# Fitting a minibinder to a bacterial DUF86 protein

The only histidine in our target sequence sits beside an aspartate, on a helical surface that mixes oily and charged side chains. The target is a bacterial DUF86 domain-containing protein, and the binder is an 83-residue miniprotein. Every structure and binding effect here is computed, and none is measured.

Target sequence: MTSRSDMDPIRRLSAAVIASAFDDLDDAKLRLRRLRATSFPDKVRIGNAIEAALYLIHDRDWIGGPDLDLWGSVLEIEIKDIRNTYRARADGVLEAIVRELVRVRDRLPPVTRDRITAVEWDARRLEVAA

Starting binder: HSPFDYLGYKGDVEFPREVIAVFNRVVSKHPELREKMRKLMSSKDPKEFFELFIEFLADIDEKDPDAFEELIRIFVKYMRKIR

Here is the predicted structure of the unmutated complex.
Amino acid sequence: MTSRSDMDPIRRLSAAVIASAFDDLDDAKLRLRRLRATSFPDKVRIGNAIEAALYLIHDRDWIGGPDLDLWGSVLEIEIKDIRNTYRARADGVLEAIVRELVRVRDRLPPVTRDRITAVEWDARRLEVAA
Amino acid sequence: HSPFDYLGYKGDVEFPREVIAVFNRVVSKHPELREKMRKLMSSKDPKEFFELFIEFLADIDEKDPDAFEELIRIFVKYMRKIR
């Protein structure tokens, strides 16, 4: 038995929900590393990188939304600290993924180019709003 | 105007089917919890619903800790379901 399970049930649930966004960030870092491992990444690495960027964009929107206020009130913590920590870590990773995708975009099929361009614009939306 | 839309709540208490299955299993083993489940599922007031939800989760964790851990996994899955 872990002593960490002595948190009350709603607090354990709230912490798990918030942690899932940071888990996505860890996965995105791995996919960025794999994307950078070659000068011409294959279809799978490109698809995985696009997917990681989409999750980070979603999680970035989620972290800034009202649902975190609810879960933070359960935990009695400063949600501003959570938002700042996530943004400081995630925005750099997202920017790097987008930069690597744009670097190879012109070599890719039209459908994939369009997906990368859409991700680029969504990521810039977050940058401007900050 | 529900603070729990990602929990499947849309004003009339709409939990994911997987959550309902766990709730039913727990109440089957612990009939004393049936009235609390009924009140939770029929609540129309968001503040009352949240208070009942907290109390019910605490009861499940006390009576059936394995079921509670299963609920955590289900809720995390559905709160992130845009994946």
């Amino acid at each position: 038995m872990t002593s960490r399970s002595d948190m009350d049930p709603i607090r354990r649930l709230s912490a798990a929900v918030i942690a899932s966004a940071f888990d996505d960030l860890d996965d995105a870092k791995l996919r960025l590393r794999r994307l950078r491992a070659t000068s011409f990444p294959d279809k799978v690495r490109i698809g995985n990188a696009i997917e990681a960027a989409l999750y980070l964009i979603h999680d970035r929107d989620w972290i800034g939304g009202p649902d975190l206020d609810l879960w933070g009130s359960v935990l009695e913590i400063e949600i501003k600290d959570i938002r700042n920590t996530y943004r400081a870590r995630a925005d750099g990773v997202l920017e790097a993924i987008v930069r690597e995708l744009v670097r190879v975009r012109d070599r890719l099929p039209p459908v994939t180019r369009d997906r990368i361009t859409a991700v680029e614009w969504d990521a810039r939306r977050l940058e401007v709003a900050a | 105007h529900s603070p729990f839309d990602y929990l499947g709540y849309k004003g009339d208490v709409e939990f994911p089917r997987e959550v309902i299955a766990v709730f039913n299993r727990v109440v089957s083993k612990h009939p004393e919890l049936r009235e609390k489940m009924r009140k939770l599922m029929s609540s129309k007031d968001p503040k009352e619903f949240f208070e009942l939800f907290i109390e019910f989760l605490a009861d499940i964790d006390e009576k059936d800790p394995d079921a509670f851990e299963e609920l955590i996994r289900i809720f995390v899955k559905y709160m992130r379901k845009i994946r």

Each mutant is made from the best binder so far, the parent, and compared with it.

## 1. F53V

Q: What happens when Phe53, in the binder's fourth helix, shrinks to valine?

A: Computed binding goes down. Neither the starting design nor the mutant docks convincingly, so contacts cannot tell us why. The parent stays.

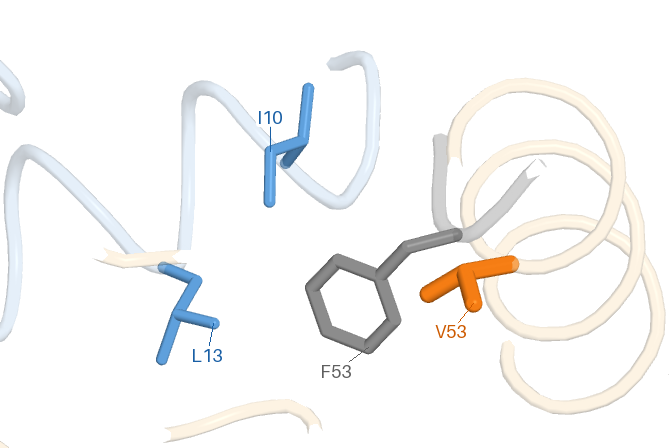
F53V near target Ile10 and Leu13, with the old side chain gray, the new one orange and target residues blue. In every panel, a dashed line is a polar contact in that particular model; some don't hold up in repeat predictions, and the text doesn't count them.

## 2. I72T

Q: How does threonine do in place of Ile72, in the binder's fifth helix?

A: Computed binding goes up sharply. The parent has no reliable pose, while the mutant settles with Thr72 against target Leu13. The smaller side chain may let the helix seat more easily. This is the new parent.

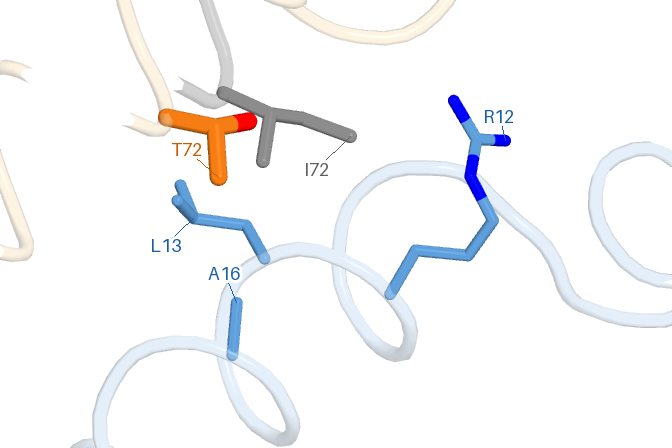
I72T with target Arg12, Leu13 and Ala16.

## 3. F50Q

Q: Can glutamine stand in for Phe50 in the binder's fourth helix?

A: The swap is expected to hurt badly. Phe50 rests on target Leu70 and Val74, and the mutant has no dependable pose. A polar amide is probably a poor cover for this oily patch.

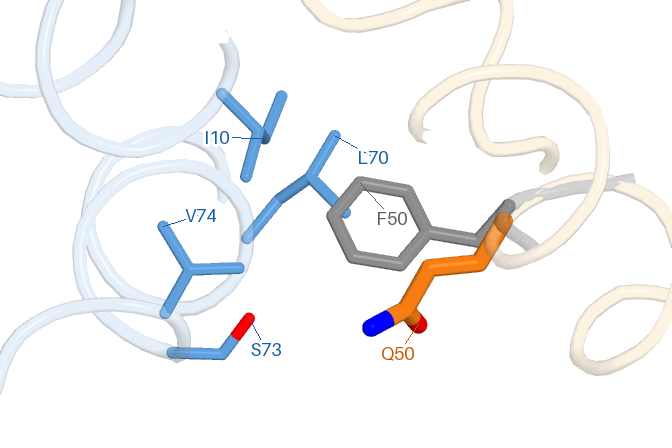
F50Q laid onto the parent's pose, with target Ile10, Leu70, Ser73 and Val74.

## 4. F53Y

Q: What does adding a hydroxyl to binder Phe53 do?

A: Computed binding goes down steeply. Phe53 touches target Ile10 in the parent, but with tyrosine the docking becomes uncertain. Since valine also fares poorly, this spot may need a side chain that is both large and nonpolar.

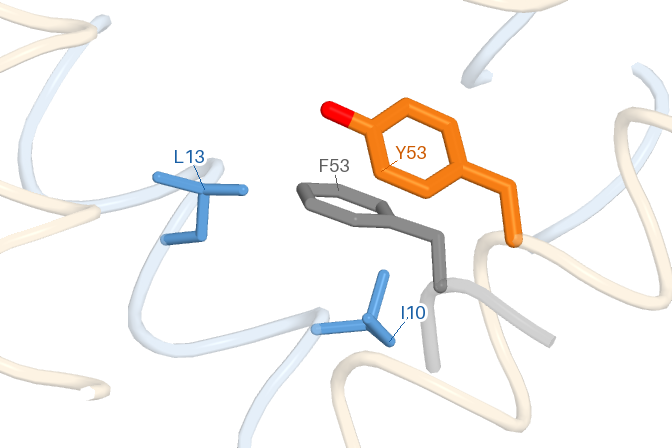
F53Y with target Ile10 and Leu13.

## 5. M79R

Q: What if Met79, in the binder's fifth helix, becomes arginine?

A: This is expected to help a great deal. Methionine lies against target Val17, Ala21 and Trp62, with a backbone hydrogen bond to His58. Arginine keeps all that, and adds a hydrogen bond to target Ser20 and salt bridges to Asp24 and Asp59.

The pairing seems natural: arginine's carbon stem covers the nonpolar surface while its positive tip reaches the acids. This mutant becomes the parent.

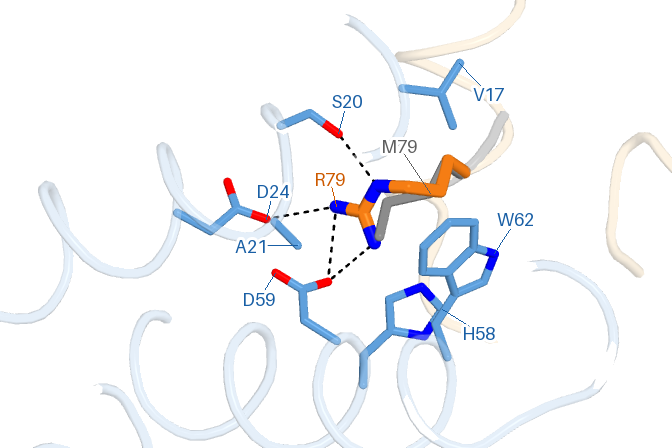
M79R among target Val17, Ser20, Ala21, Asp24, His58, Asp59 and Trp62.

## 6. R80V

Q: And if the neighboring binder residue, Arg80, becomes valine?

A: Computed binding goes down a long way. Arg80 leans on target Tyr55 and forms a salt bridge with Asp24, while valine makes no lasting contact.

Binder Asp61 also loses its salt bridge to target Arg12, and binder Ile82 leaves target His58. New packing elsewhere, including binder Leu57 and Phe68 on target Ile10, evidently fails to compensate.

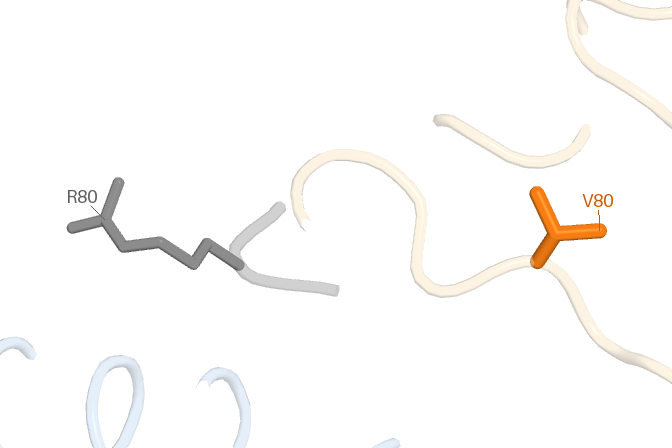
R80V with the parent laid onto the new pose, and no target residue close enough to draw.

## 7. I82L

Q: Does it matter whether the binder's tail loop carries isoleucine or leucine at position 82?

A: Computed binding holds about steady. Both side chains nestle against target Leu54, Tyr55 and His58, so the patch appears to accept either shape. The parent keeps Ile82.

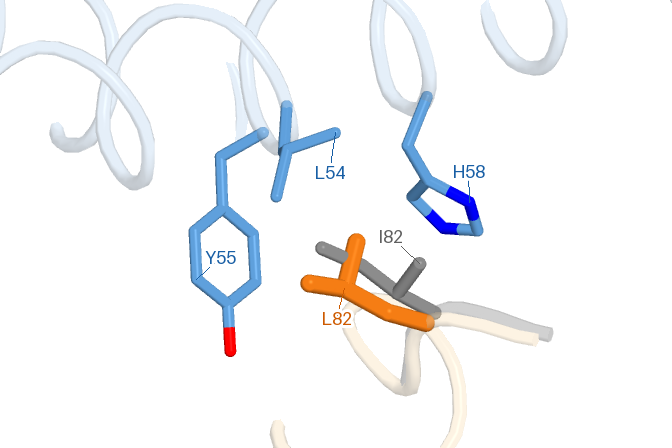
I82L with target Leu54, Tyr55 and His58.

## 8. F4Y, F75G and R79H

Q: What comes of tyrosine in the binder's first helix, together with glycine and histidine in its fifth?

A: The combination is expected to hurt severely. In the parent, Phe4 touches target Leu70 and Trp71, Phe75 touches target Leu13 and Trp71, and Arg79 holds its polar network. The mutant has no trustworthy pose.

Glycine removes a ring and tends to loosen helices, and histidine is shorter than arginine and mostly uncharged. No single mutation can be blamed.

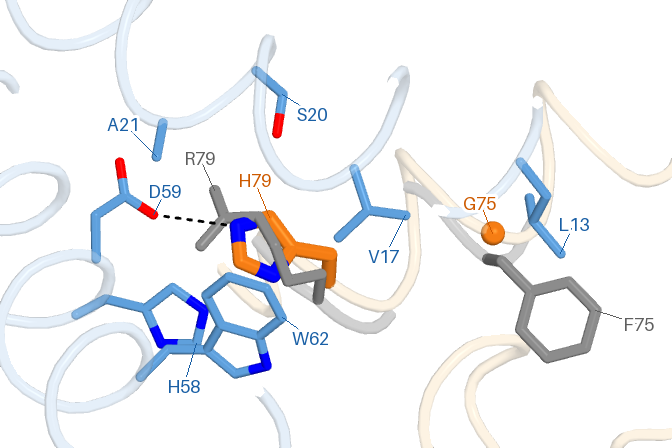
R79H and F75G with target Leu13, Val17, Ser20, Ala21, His58, Asp59 and Trp62.

## 9. F4V

Q: What if binder Phe4 alone changes, to valine?

A: Computed binding barely moves. Valine gives up the ring's contacts with target Leu70 and Trp71, but binder Pro3 now meets the former and binder Tyr6 the latter. These neighbors may be filling in. The mutation is not kept.

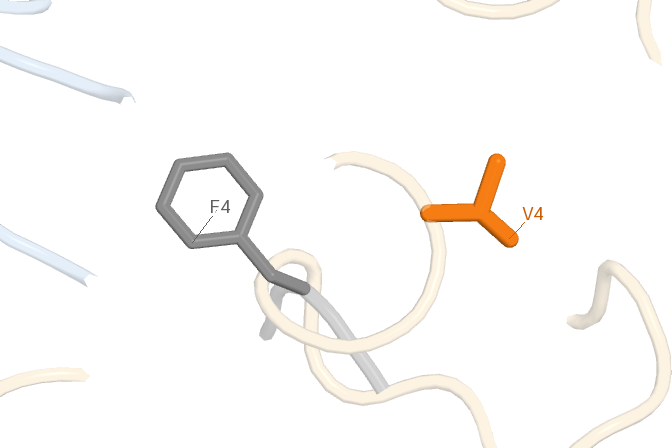
F4V with the parent laid onto the new pose, and no target residue near enough to show.

## 10. R38E

Q: How does reversing the charge of Arg38, in the binder's third helix, play out?

A: It is expected to make little difference. Neither side chain stays in touch with the target, which likely explains why. Arg38 remains.

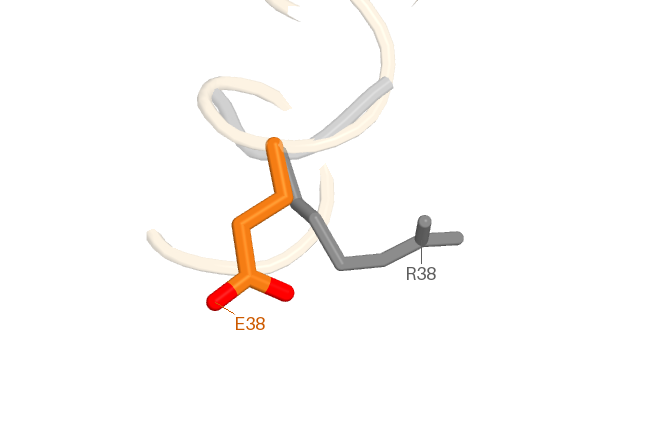
R38E, with no target residue within drawing range.

## 11. D61P, R79L and I82V

Q: What happens with proline in the binder's fourth helix, leucine at 79 and valine at 82?

A: Computed binding goes down heavily. The parent's Asp61 touches target Pro9 and pairs with Arg12, but the mutant cannot be placed with confidence.

Proline cannot form that salt bridge and may bend the helix. Leucine lacks Arg79's charge, and valine offers target Leu54, Tyr55 and His58 less surface. Their shares of the loss cannot be separated.

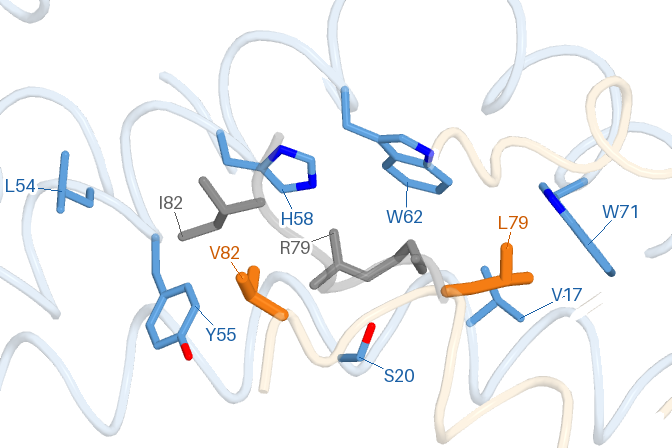
R79L and I82V with target Val17, Ser20, Leu54, Tyr55, His58, Trp62 and Trp71.

## 12. K47E

Q: What about a charge reversal at Lys47, in the binder's fourth helix?

A: Computed binding stays roughly level. Lysine has no persistent partner on the target, and glutamate finds none either. The parent is unchanged.

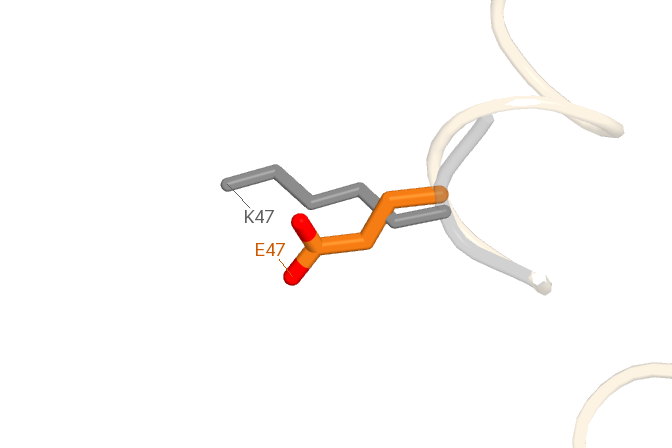
K47E, with no target residue close enough to appear.

## 13. F4I, T72Q and R79K

Q: How does the binder fare with isoleucine at 4, glutamine at 72 and lysine at 79?

A: Together they are expected to hurt. Ile4 lets go of target Leu70 and Trp71, while Gln72 keeps target Leu13 and adds Ala16.

Lys79 preserves much of arginine's network, including the salt bridge to target Asp59, but loses Ala21 and Asp24. Its smaller tip may be unable to span both acids, though this mutant does not isolate that effect.

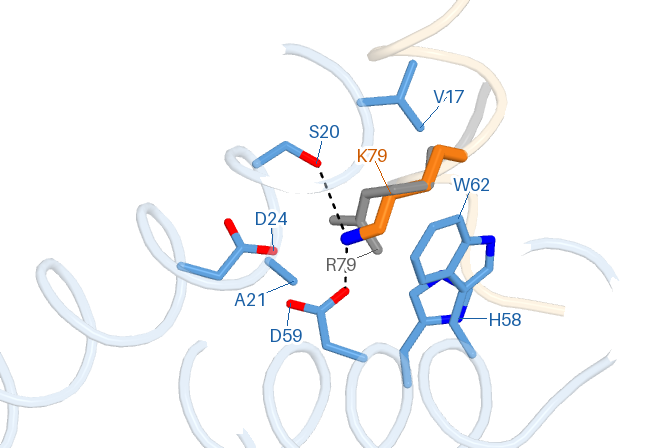
R79K with target Val17, Ser20, Ala21, Asp24, His58, Asp59 and Trp62.

## 14. S2N, T72V and K81T

Q: What follows from changing a loop residue near each end of the binder, along with Thr72?

A: Computed binding is about the same. Asn2 drops serine's hydrogen bond to target Asp67. Val72 sits on target Leu13 as threonine does, joined by binder Phe53, and Thr81 retains lysine's backbone hydrogen bond to target His58.

Valine closely matches threonine in shape, hinting that size matters more than the hydroxyl at 72. None of these mutations is carried forward.

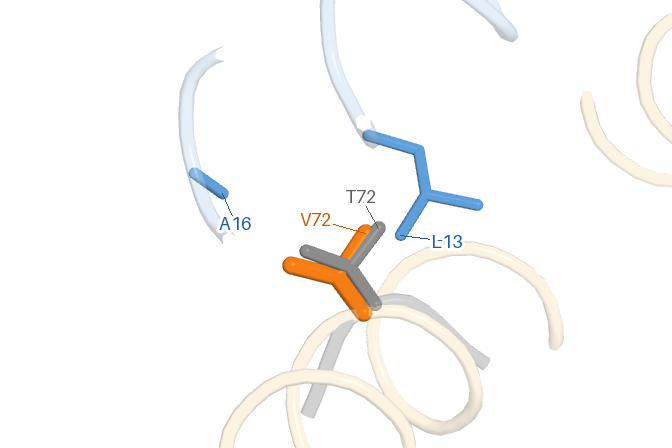
T72V with target Leu13 and Ala16.

## 15. R79S

Q: What does serine do as the sole change at binder position 79?

A: Computed binding goes down dramatically. Serine only grazes target Val17, and the salt bridges to Asp24 and Asp59 vanish along with arginine's other contacts. Binder Arg80 picks up target Ser20, apparently to little avail. Reach and charge both seem to count at 79.

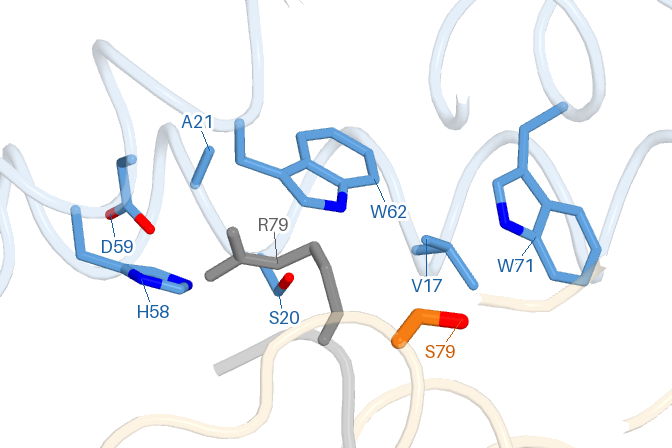
R79S with target Val17, Ser20, Ala21, His58, Asp59, Trp62 and Trp71.

## 16. F50W

Q: How does a larger ring sit at binder position 50?

A: The expected effect is neutral. Tryptophan covers target Leu70 and Val74, like phenylalanine, and also reaches Ile10. Set beside glutamine's result, this suggests the patch wants a hydrophobic ring, with no reward for extra size. Phe50 stays.

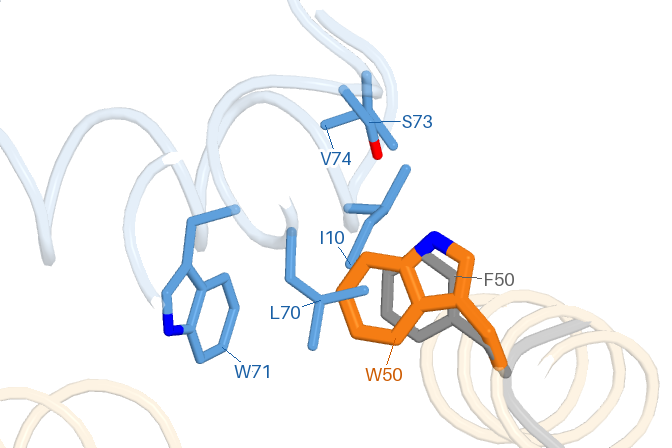
F50W with target Ile10, Leu70, Trp71, Ser73 and Val74.

## 17. S2N

Q: What does asparagine at binder position 2 do by itself?

A: Computed binding hardly changes. Serine's hydrogen bond to target Asp67 gives way to packing against Trp71, so that bond looks dispensable. The parent keeps Ser2.

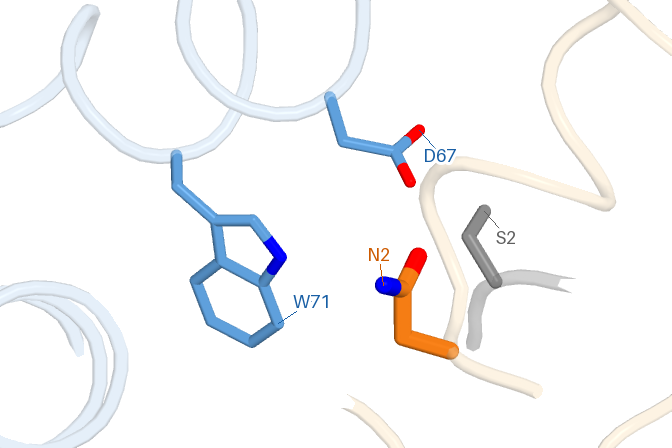
S2N with the parent laid onto the new pose, beside target Asp67 and Trp71.

## 18. P16S, E48K and I82L

Q: What if mutations in the binder's second and fourth helices accompany leucine in the tail?

A: Computed binding goes up. Positions 16 and 48 have no stable target contact before or after, and Leu82 meets the same target Leu54, Tyr55 and His58 as isoleucine. Elsewhere, binder Phe50 and Leu57 gain target Ile10, and binder Phe53 gains target Leu13.

I82L alone is neutral, so the other mutations may subtly adjust how the helices sit, but the contacts do not reveal which matters. This mutant becomes the parent.

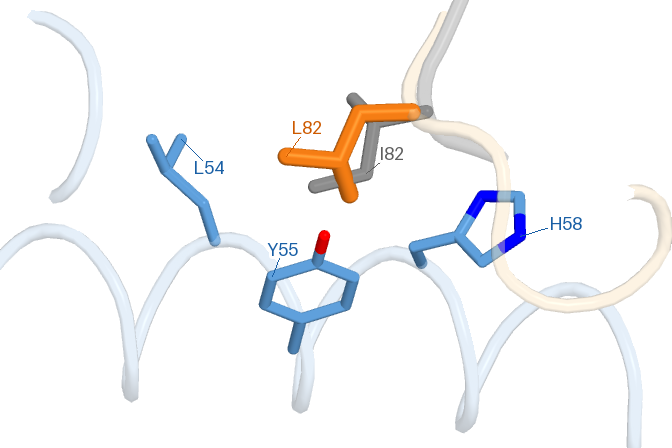
I82L in this mutant, with target Leu54, Tyr55 and His58.

## What this target wants

The best design carries P16S, E48K, I72T, M79R and I82L. It has a confident modelled interface, and its computed binding is far above that of the start.

Final binder: HSPFDYLGYKGDVEFSREVIAVFNRVVSKHPELREKMRKLMSSKDPKKFFELFIEFLADIDEKDPDAFEELTRIFVKYRRKLR

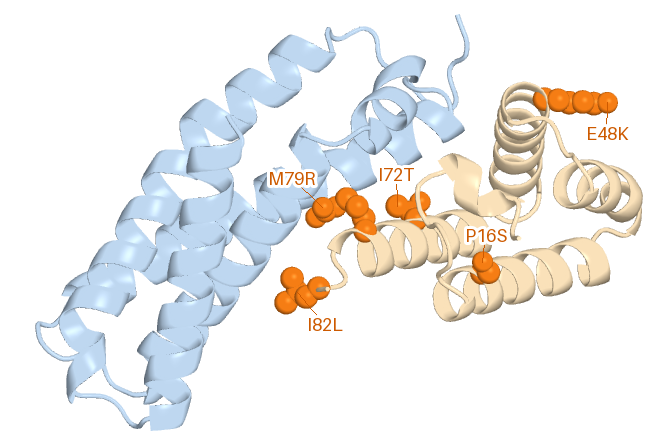
The final complex, with the target pale blue, the binder pale orange and side chains that differ from the start as orange spheres.

The predictions favor arginine at binder position 79, bridging target Asp24 and Asp59 while lying on Val17, Ala21 and Trp62. They favor another at 80, against target Asp24 and Tyr55. Leucine or isoleucine at 82 covers target Leu54, Tyr55 and His58.

For the oily surface, they favor phenylalanine or tryptophan at binder position 50, over target Ile10, Leu70 and Val74. Phenylalanine suits 53, and a compact threonine, or possibly valine, suits 72, both beside target Leu13. Binder Phe75 on target Leu13 and Trp71, and binder Asp61 paired with target Arg12, look worth keeping, though neither is tested alone.

Binder positions 2, 4, 38 and 47 tolerate the single changes tried. The predictions warn against shortening either arginine at 79 and 80, putting glutamine at 50, or replacing Phe53 with valine or tyrosine.